# Reading an antibody interface on L-dopachrome isomerase

The target is a bacterial L-dopachrome isomerase. Its binding site consists of two helical stretches and nearby loops, with a mix of charged and hydrophobic side chains.

Target sequence: MPFIFLQTNVKIDEPRAERLKAGLGKAIELVPGKSEQVLMVGLEGEKCLYLKGKNTPVAYIKVAVFGNRTHQGYAELSHAITALVHAELGILPTQIYVQYEDIPAWSVGSYFFGEER

Starting antibody Fv: VH: EVQLQESGPSLVKPSQTLSLTCSVTGDSITNDQWSWIRKFPGNKLEYMGYINYSGSTTYHPSLKSRISITRDTSKNQHYLQLSSVTTEDTATYYCANFAGDYWGEGTLVTVSA VL: DIVLTQSPATLSVTPGDSVSLSCRASQSVLFLLHWYQQKSHESPRLLIKYADTRESGIPSRFSGSGSGTDFTLSINSVETEDFGMYFCQQVLRLPYTFGGGTKLEIK

The predicted pose of the binder on its target:
Amino acid sequence: MPFIFLQTNVKIDEPRAERLKAGLGKAIELVPGKSEQVLMVGLEGEKCLYLKGKNTPVAYIKVAVFGNRTHQGYAELSHAITALVHAELGILPTQIYVQYEDIPAWSVGSYFFGEER
Amino acid sequence: EVQLQESGPSLVKPSQTLSLTCSVTGDSITNDQWSWIRKFPGNKLEYMGYINYSGSTTYHPSLKSRISITRDTSKNQHYLQLSSVTTEDTATYYCANFAGDYWGEGTLVTVSA
Amino acid sequence: DIVLTQSPATLSVTPGDSVSLSCRASQSVLFLLHWYQQKSHESPRLLIKYADTRESGIPSRFSGSGSGTDFTLSINSVETEDFGMYFCQQVLRLPYTFGGGTKLEIK
Repeated sequence: MPFIFLQTNVKIDEPRAERLKAGLGKAIELVPGKSEQVLMVGLEGEKCLYLKGKNTPVAYIKVAVFGNRTHQGYAELSHAITALVHAELGILPTQIYVQYEDIPAWSVGSYFFGEER
Repeated sequence: EVQLQESGPSLVKPSQTLSLTCSVTGDSITNDQWSWIRKFPGNKLEYMGYINYSGSTTYHPSLKSRISITRDTSKNQHYLQLSSVTTEDTATYYCANFAGDYWGEGTLVTVSA
Repeated sequence: DIVLTQSPATLSVTPGDSVSLSCRASQSVLFLLHWYQQKSHESPRLLIKYADTRESGIPSRFSGSGSGTDFTLSINSVETEDFGMYFCQQVLRLPYTFGGGTKLEIK
């Protein structure tokens, strides 16, 4: 039940979107118990984004995950996402932010899943 | 459709500077990033470096003291300069976009006295 | 630098045969590996990105698999147009590196 959302000021045409989606689908498998079968990917290009007050090429990726509070695989996932975005979009690794959100409650198909405690 | 074509001298003497031009048609060079790759005799490929959207460059560490990649957006061209060449720089030189979707035809440069 | 070792160096086959080409990395490159084809007197042509993602216009007889350090390019039922050189490339970290190539030739 992970969601990966990528925002960038670089243009993402259809071929690049397909490759990013496929690469993110492989990357999520670095998180135990997650696969592309349960992954939603969102991609937004050509956004107004600034880093250090400049609109040089940048990317901001949010990774929302239910059921992985120990953050297993996130170091590897961060490396994979960074390398993928650099290889596909040419954005320098130092201009790529990857943020993780531990999601305590989720719903799929009207079924609610919540972490206790 | 994006097309790339390398041009420049096919013969360079040792200690001189190798200079190549990549002419791009079908899109503005400001819409992509541009790489140089060379293929040595014996089929060894080496990624030499690239110039990004903002004009900043990244080079192979072994070439960093001798290589320059630049661009001229008004001519829609980007350039390779490799100084102090030796016979070991004899190769076919390719320009390509960073992601590897488009390649030039390649140009053989021989370094010989 | 990440070293990519391709094997075999040469593969002699008859059209219609199915083949597998190997690429081994000196350290893990995750899934960040590409495959290129280069025919005589042509520039490299991208076949497969990110281990197994076939590029647009590439015939379905080409497929990629593997992760980490061991990767395979498979060609089901080789056609006469497939003969040439095949290179793998890692794109995990700069400098990006290529394998030494496998030559696919007619028997």

All structures and binding effects here are computed predictions, not measurements. Residues are numbered sequentially along each chain, without an antibody numbering scheme. Those marked VH or VL are the antibody's, and all others are the target's. Each variant is built on and compared with the reference, the best design so far.

## 1. What does VH N97D + VL Y50R do?

This variant is predicted to bind much worse. In the reference, VH Asn97 (CDR-H3) grazes Arg16, while VL Tyr50 (CDR-L2) packs against Leu84 and hydrogen-bonds to Glu88. Arginine could in principle pair with Glu88, but no reliable pose emerges to show what either new residue does.

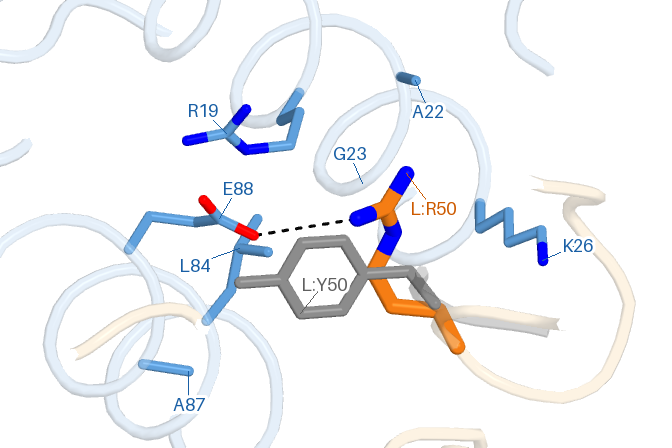
VL Y50R near Arg19, Leu84 and Glu88, with the old side chain gray, the new one orange and target residues blue. The close-ups each come from a single predicted structure, whose polar contacts are dashed; a bond that most other predictions lack is treated as absent in the text.

## 2. How does VH Y53F + VL Y50G fare?

It comes out far behind in the prediction, with no dependable pose. VH Tyr53 (CDR-H2) rests on Val10 and Pro57, and phenylalanine keeps its ring. Glycine removes the whole side chain facing Leu84 and Glu88, making it the likelier cause, though neither mutation is tested alone.

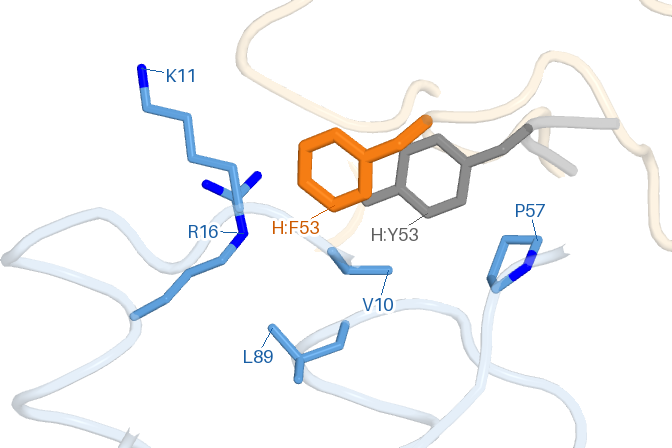
VH Y53F near Val10, Arg16 and Pro57.

## 3. What comes of VH F98Y + VL E55L?

The pair is predicted to be strongly deleterious. VH Phe98 (CDR-H3) lies against His86, Ala87 and Gly90, and VL Glu55 (CDR-L2) forms a salt bridge with Arg19. The added hydroxyl or the lost charge could be responsible, but the pose is too uncertain to say.

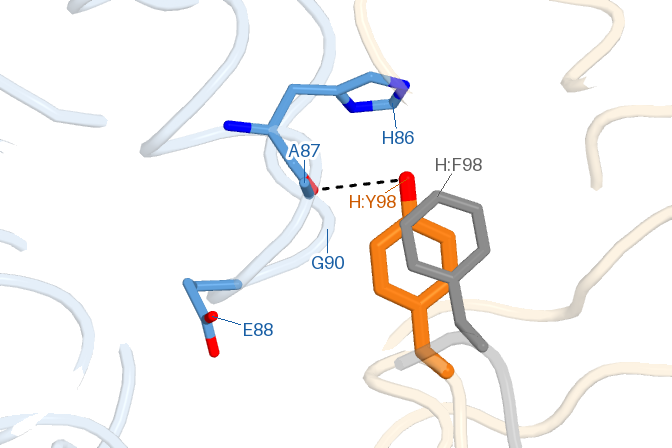
VH F98Y near His86, Ala87 and Gly90.

## 4. What happens with VL T53W?

It is predicted to bind better and becomes the reference. Threonine at this CDR-L2 position hydrogen-bonds to Lys26, whereas tryptophan packs against Glu18, Arg19 and Ala22. Long charged side chains have nonpolar stems, and covering them with a broad ring probably outweighs an exposed hydrogen bond.

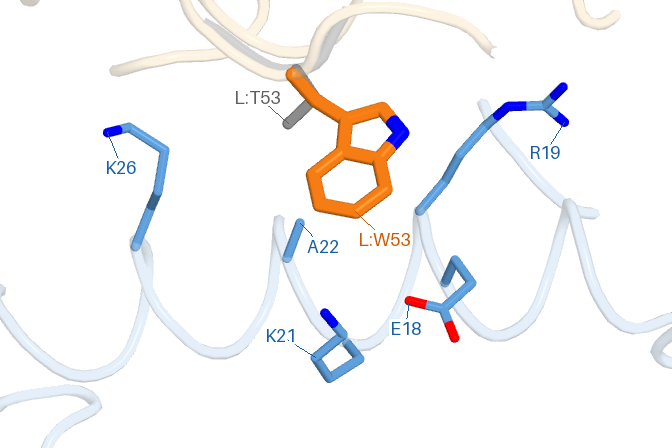
VL T53W near Glu18, Arg19, Ala22 and Lys26.

## 5. What about VL Y50F + VL R93K?

Predicted binding is much worse. VL Phe50 still packs against Arg19 and Leu84 but loses tyrosine's hydrogen bond and packing with Glu88. In CDR-L3, VL Arg93 only brushes His79, and lysine makes no lasting contact. The missing hydroxyl therefore looks like the larger cost.

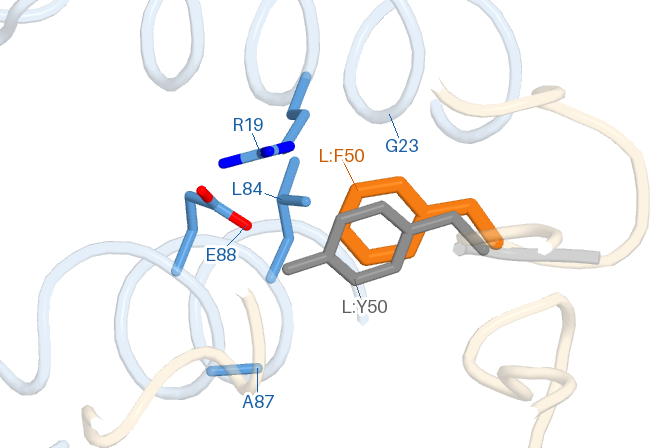
VL Y50F near Arg19, Leu84 and Glu88.

## 6. How does VL V91S compare?

It comes out behind in the prediction. VL Val91 (CDR-L3) packs against Ala87, while serine only skims Ala83 and Ala87. VL Leu32 also loses Leu84, although VL Tyr96 gains a hydrogen bond to His86. A small polar residue seems a poor match for this nonpolar patch.

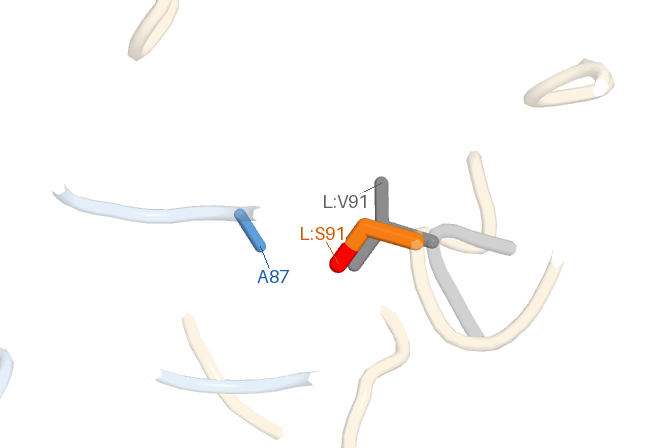
VL V91S beside Ala87.

## 7. What does VH D101Q + VL L92Q do?

The variant is predicted to bind far worse. VH Asp101 (CDR-H3) forms salt bridges with Arg16 and Arg19, but neutral glutamine hardly reaches Arg19. VL Gln92 (CDR-L3) keeps leucine's packing on His79 and adds a hydrogen bond. New hydrogen bonds also appear elsewhere, so the lost charge is the more plausible explanation.

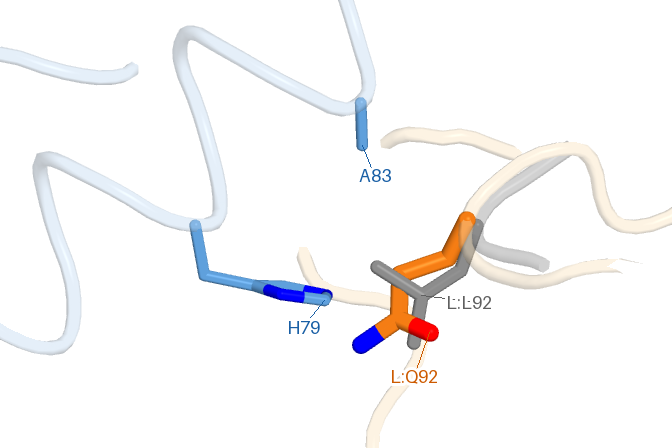
VL L92Q near His79 and Ala83.

## 8. How does VL L30I + VL F31K fare?

These CDR-L1 mutations are predicted to be deleterious together, and the pose changes. VL Leu30 leaves Ala80, with isoleucine just brushing His79. VL Phe31 covers Gly23, Lys26, Ala27 and Ala80, whereas lysine packs on His79. Small target residues leave a flat surface that probably suits a ring better than a flexible, charged chain.

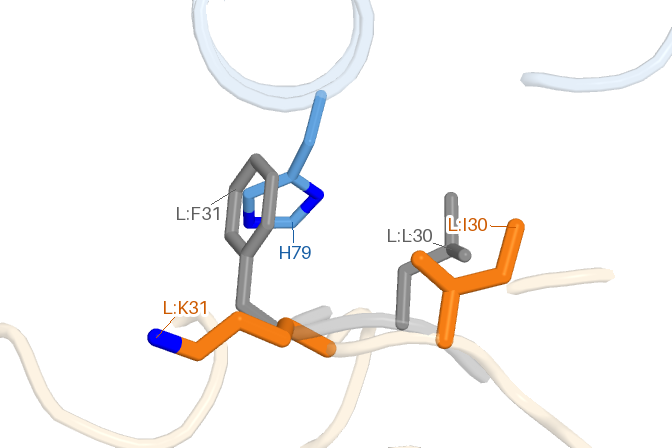
VL L30I + VL F31K near His79, with the old binder overlaid on the new pose.

## 9. What happens with VL L92I?

It is predicted to be roughly neutral, and the reference stays. Isoleucine packs against His79 as leucine does, so moving the branch in the side chain seems to matter little.

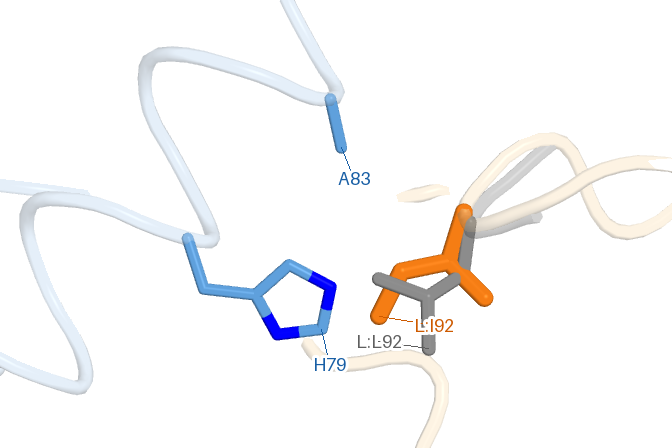
VL L92I near His79 and Ala83.

## 10. What comes of VH N52S + VL D52T?

The prediction puts it far behind. In CDR-H2, serine gives up asparagine's faint contact with the target's Leu92. In CDR-L2, VL Asp52 forms a salt bridge with Lys26, which threonine scarcely reaches. Leaving that lysine without this polar partner is the likelier cost.

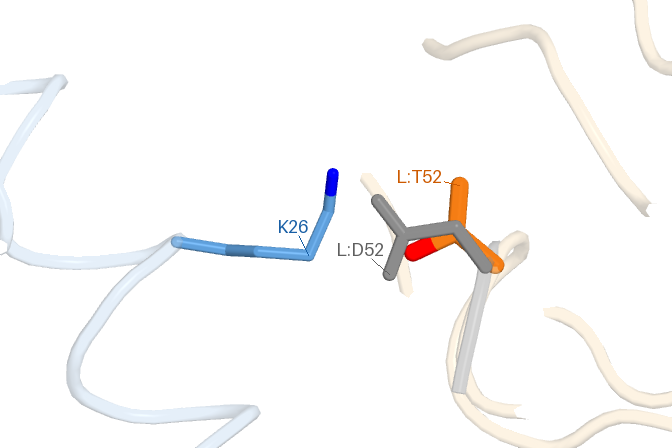
VL D52T beside Lys26.

## 11. What about VL L30V + VL L92Y?

This pair is predicted to bind better and is carried forward. VL Val30 packs on the target's Leu30, where leucine touched Ala80, and VL Tyr92 extends the His79 contact to Ala83. VL Tyr50 gains Ala87, and VL Tyr96 packs against and hydrogen-bonds to His86.

VH Asp32 and VH Asp101 both lose their salt bridges to Arg16. Better helix packing may compensate, though neither mutation can take the credit alone.

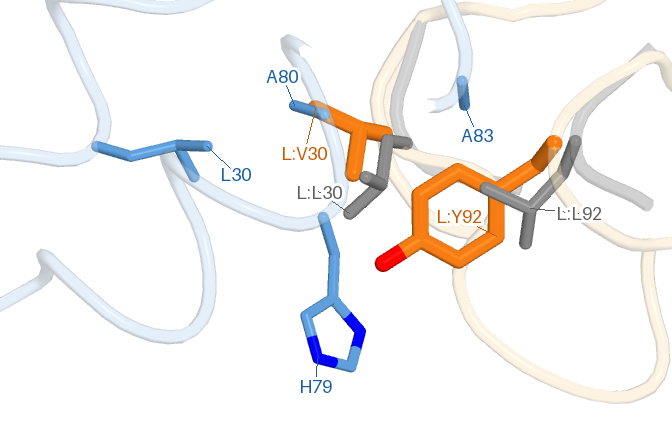
VL L30V + VL L92Y near the target's Leu30, His79, Ala80 and Ala83.

## 12. How does VH D32W + VL L32Y compare?

It is predicted to bind much worse and yields no trustworthy pose. VH Asp32 (CDR-H1) now only grazes Arg16, while VL Leu32 (CDR-L1) sits against Ala83 and Leu84. Both replacements are bulkier, so crowding is possible, but there are no contacts to confirm it.

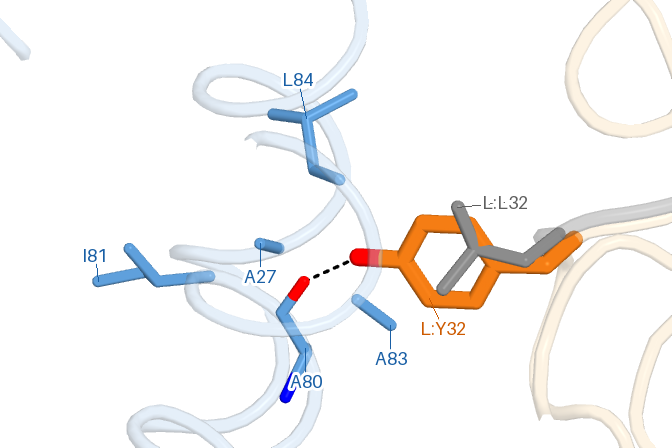
VL L32Y near Ala27, Ala80, Ala83 and Leu84.

## 13. What does VH A99G + VL Y96W do?

The combination is predicted to be beneficial and becomes the reference. In CDR-L3, tryptophan gives up tyrosine's hydrogen bond to His86 but packs against both His86 and Ala87. VL Tyr50 gains packing on Glu88, while VH Phe98 loses His86 and VH Gln33 loses Gly90.

The larger ring may explain the gain. VH position 99 (CDR-H3) has no stable target contact either way, though glycine could act through the loop's shape.

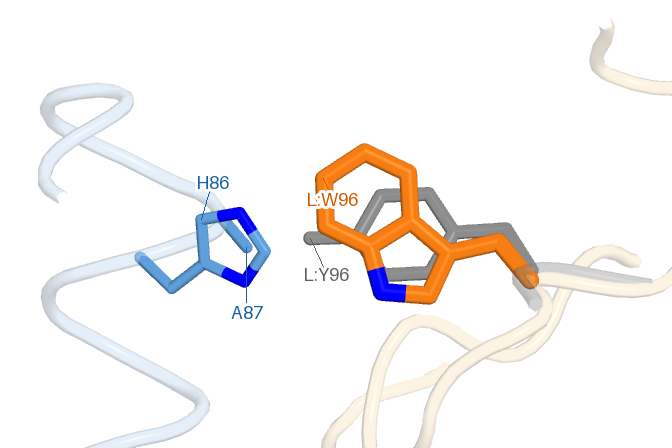
VL Y96W near His86 and Ala87.

## 14. What happens with VH Y50K + VL Y92L?

This variant falls far behind in the prediction. In CDR-H2, lysine keeps tyrosine's hydrogen bonds to His86 and the Gly90 backbone but loses its packing on Gly90. VL Leu92 only skims His79 and Ala83, where tyrosine packs on His79. VH Tyr53 also loses a hydrogen bond to Arg16. Removing either ring, or both, may account for the drop.

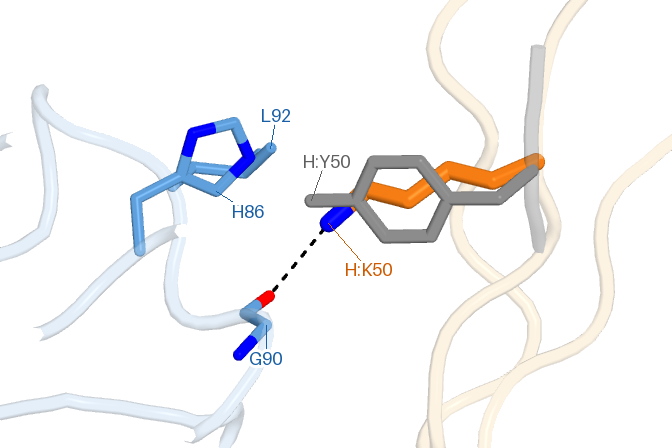
VH Y50K near the target's His86, Gly90 and Leu92.

## 15. How does VL F31I + VL D52H fare?

Binding is predicted to be far worse. VL Ile31 keeps phenylalanine's contact with Lys26 but no longer covers Gly23 or Ala27. Histidine loses aspartate's salt bridge to Lys26 and finds no stable replacement. Both changes loosen contact with the same helix, and either could matter.

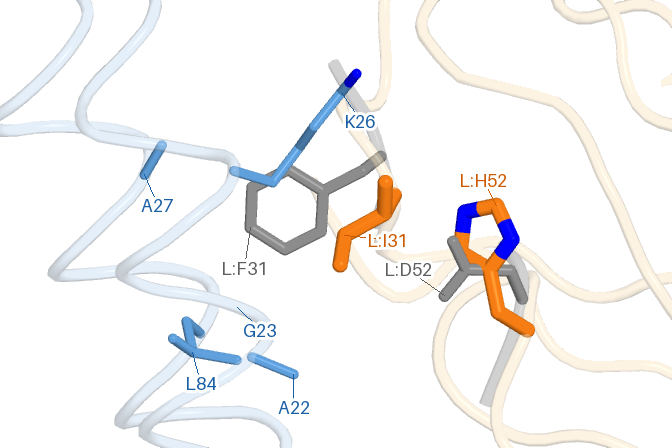
VL F31I + VL D52H near Gly23, Lys26 and Ala27.

## 16. What comes of VH Q33I + VL Y92Q?

It is predicted to bind worse. In CDR-H1, isoleucine trades glutamine's hydrogen bond to the Leu89 backbone for packing on Gly90. VL Gln92 only brushes His79, Ala80 and Ala83, without tyrosine's packing. VH Tyr50 and VH Tyr53 also lose hydrogen bonds, so the cost may be spread across both chains.

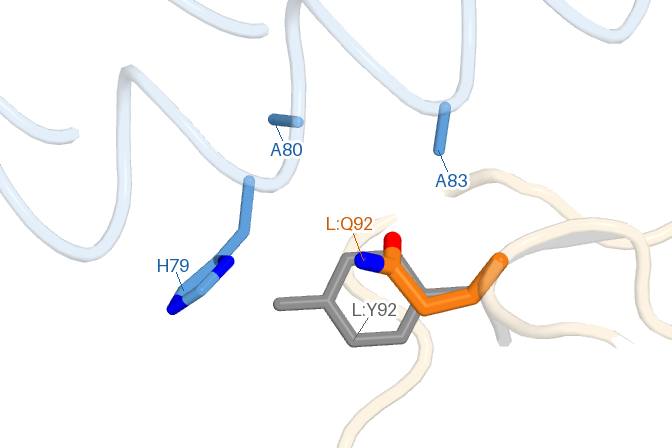
VL Y92Q near His79, Ala80 and Ala83.

## 17. What about VH T58Y + VL D52N?

The pair comes out about level in the prediction and is not kept. VH position 58 (CDR-H2) only grazes the target's Leu92 as either residue. VL Asn52 replaces the Lys26 salt bridge with a hydrogen bond. Set against the threonine and histidine variants, this suggests that a polar link matters more than the charge itself.

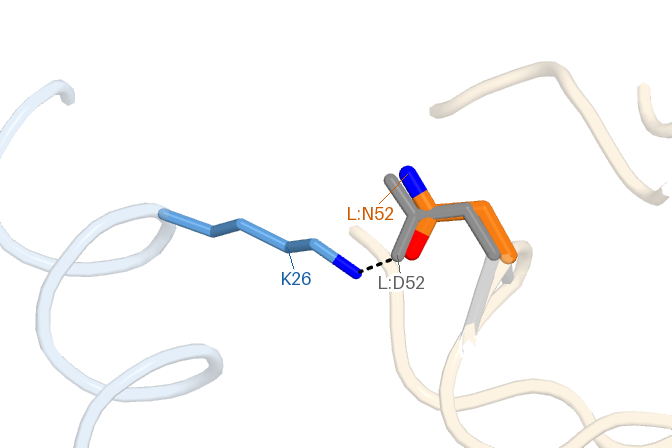
VL D52N beside Lys26.

## What does this target want?

The best design is variant 13, which carries VH A99G + VL L30V + VL T53W + VL L92Y + VL Y96W. It is predicted to bind much better than the start, with a confidently modelled interface.

Final sequence: VH: EVQLQESGPSLVKPSQTLSLTCSVTGDSITNDQWSWIRKFPGNKLEYMGYINYSGSTTYHPSLKSRISITRDTSKNQHYLQLSSVTTEDTATYYCANFGGDYWGEGTLVTVSA VL: DIVLTQSPATLSVTPGDSVSLSCRASQSVVFLLHWYQQKSHESPRLLIKYADWRESGIPSRFSGSGSGTDFTLSINSVETEDFGMYFCQQVYRLPWTFGGGTKLEIK

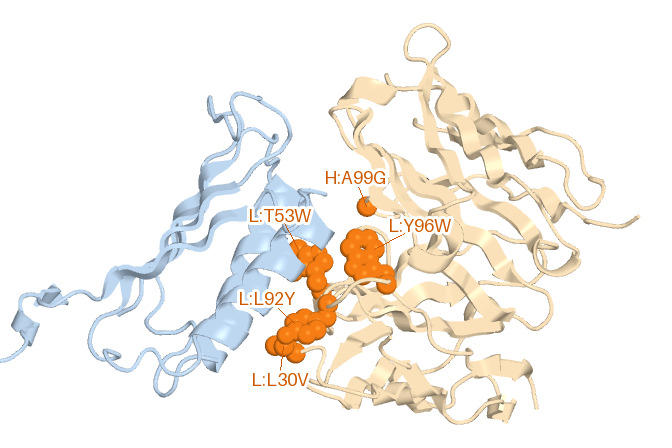
The final complex, with the target pale blue, the binder pale orange and side chains that differ from the start as orange spheres.

The predictions favor aromatic rings against the helices. VL Trp53 over Glu18, Arg19 and Ala22 has the cleanest support, since it is tested alone. Paired mutations point to VL Phe31 over Gly23 and Ala27, VL Tyr92 on His79, VL Trp96 on His86 and Ala87, and VH Tyr50 on Gly90. Smaller nonpolar residues suit the alanine-rich patch, with VL Val91 on Ala87 and VL Leu32 on Ala83 and Leu84.

They also favor a few specific polar partners. VL Tyr50 supplies both a ring and a hydroxyl for Glu88, and every variant replacing it is predicted to bind much worse. Lys26 appears to want aspartate or asparagine at VL 52, Arg19 an acid such as VL Glu55, and the Leu89 backbone a donor such as VH Gln33.

The predictions argue against serine at VL 91 and, less directly, against trading interface rings for lysine, neutralizing VH Asp101 or enlarging VL Leu32. They give little reason to protect every hydrogen bond, since each predicted improvement gives up a polar contact while gaining packing.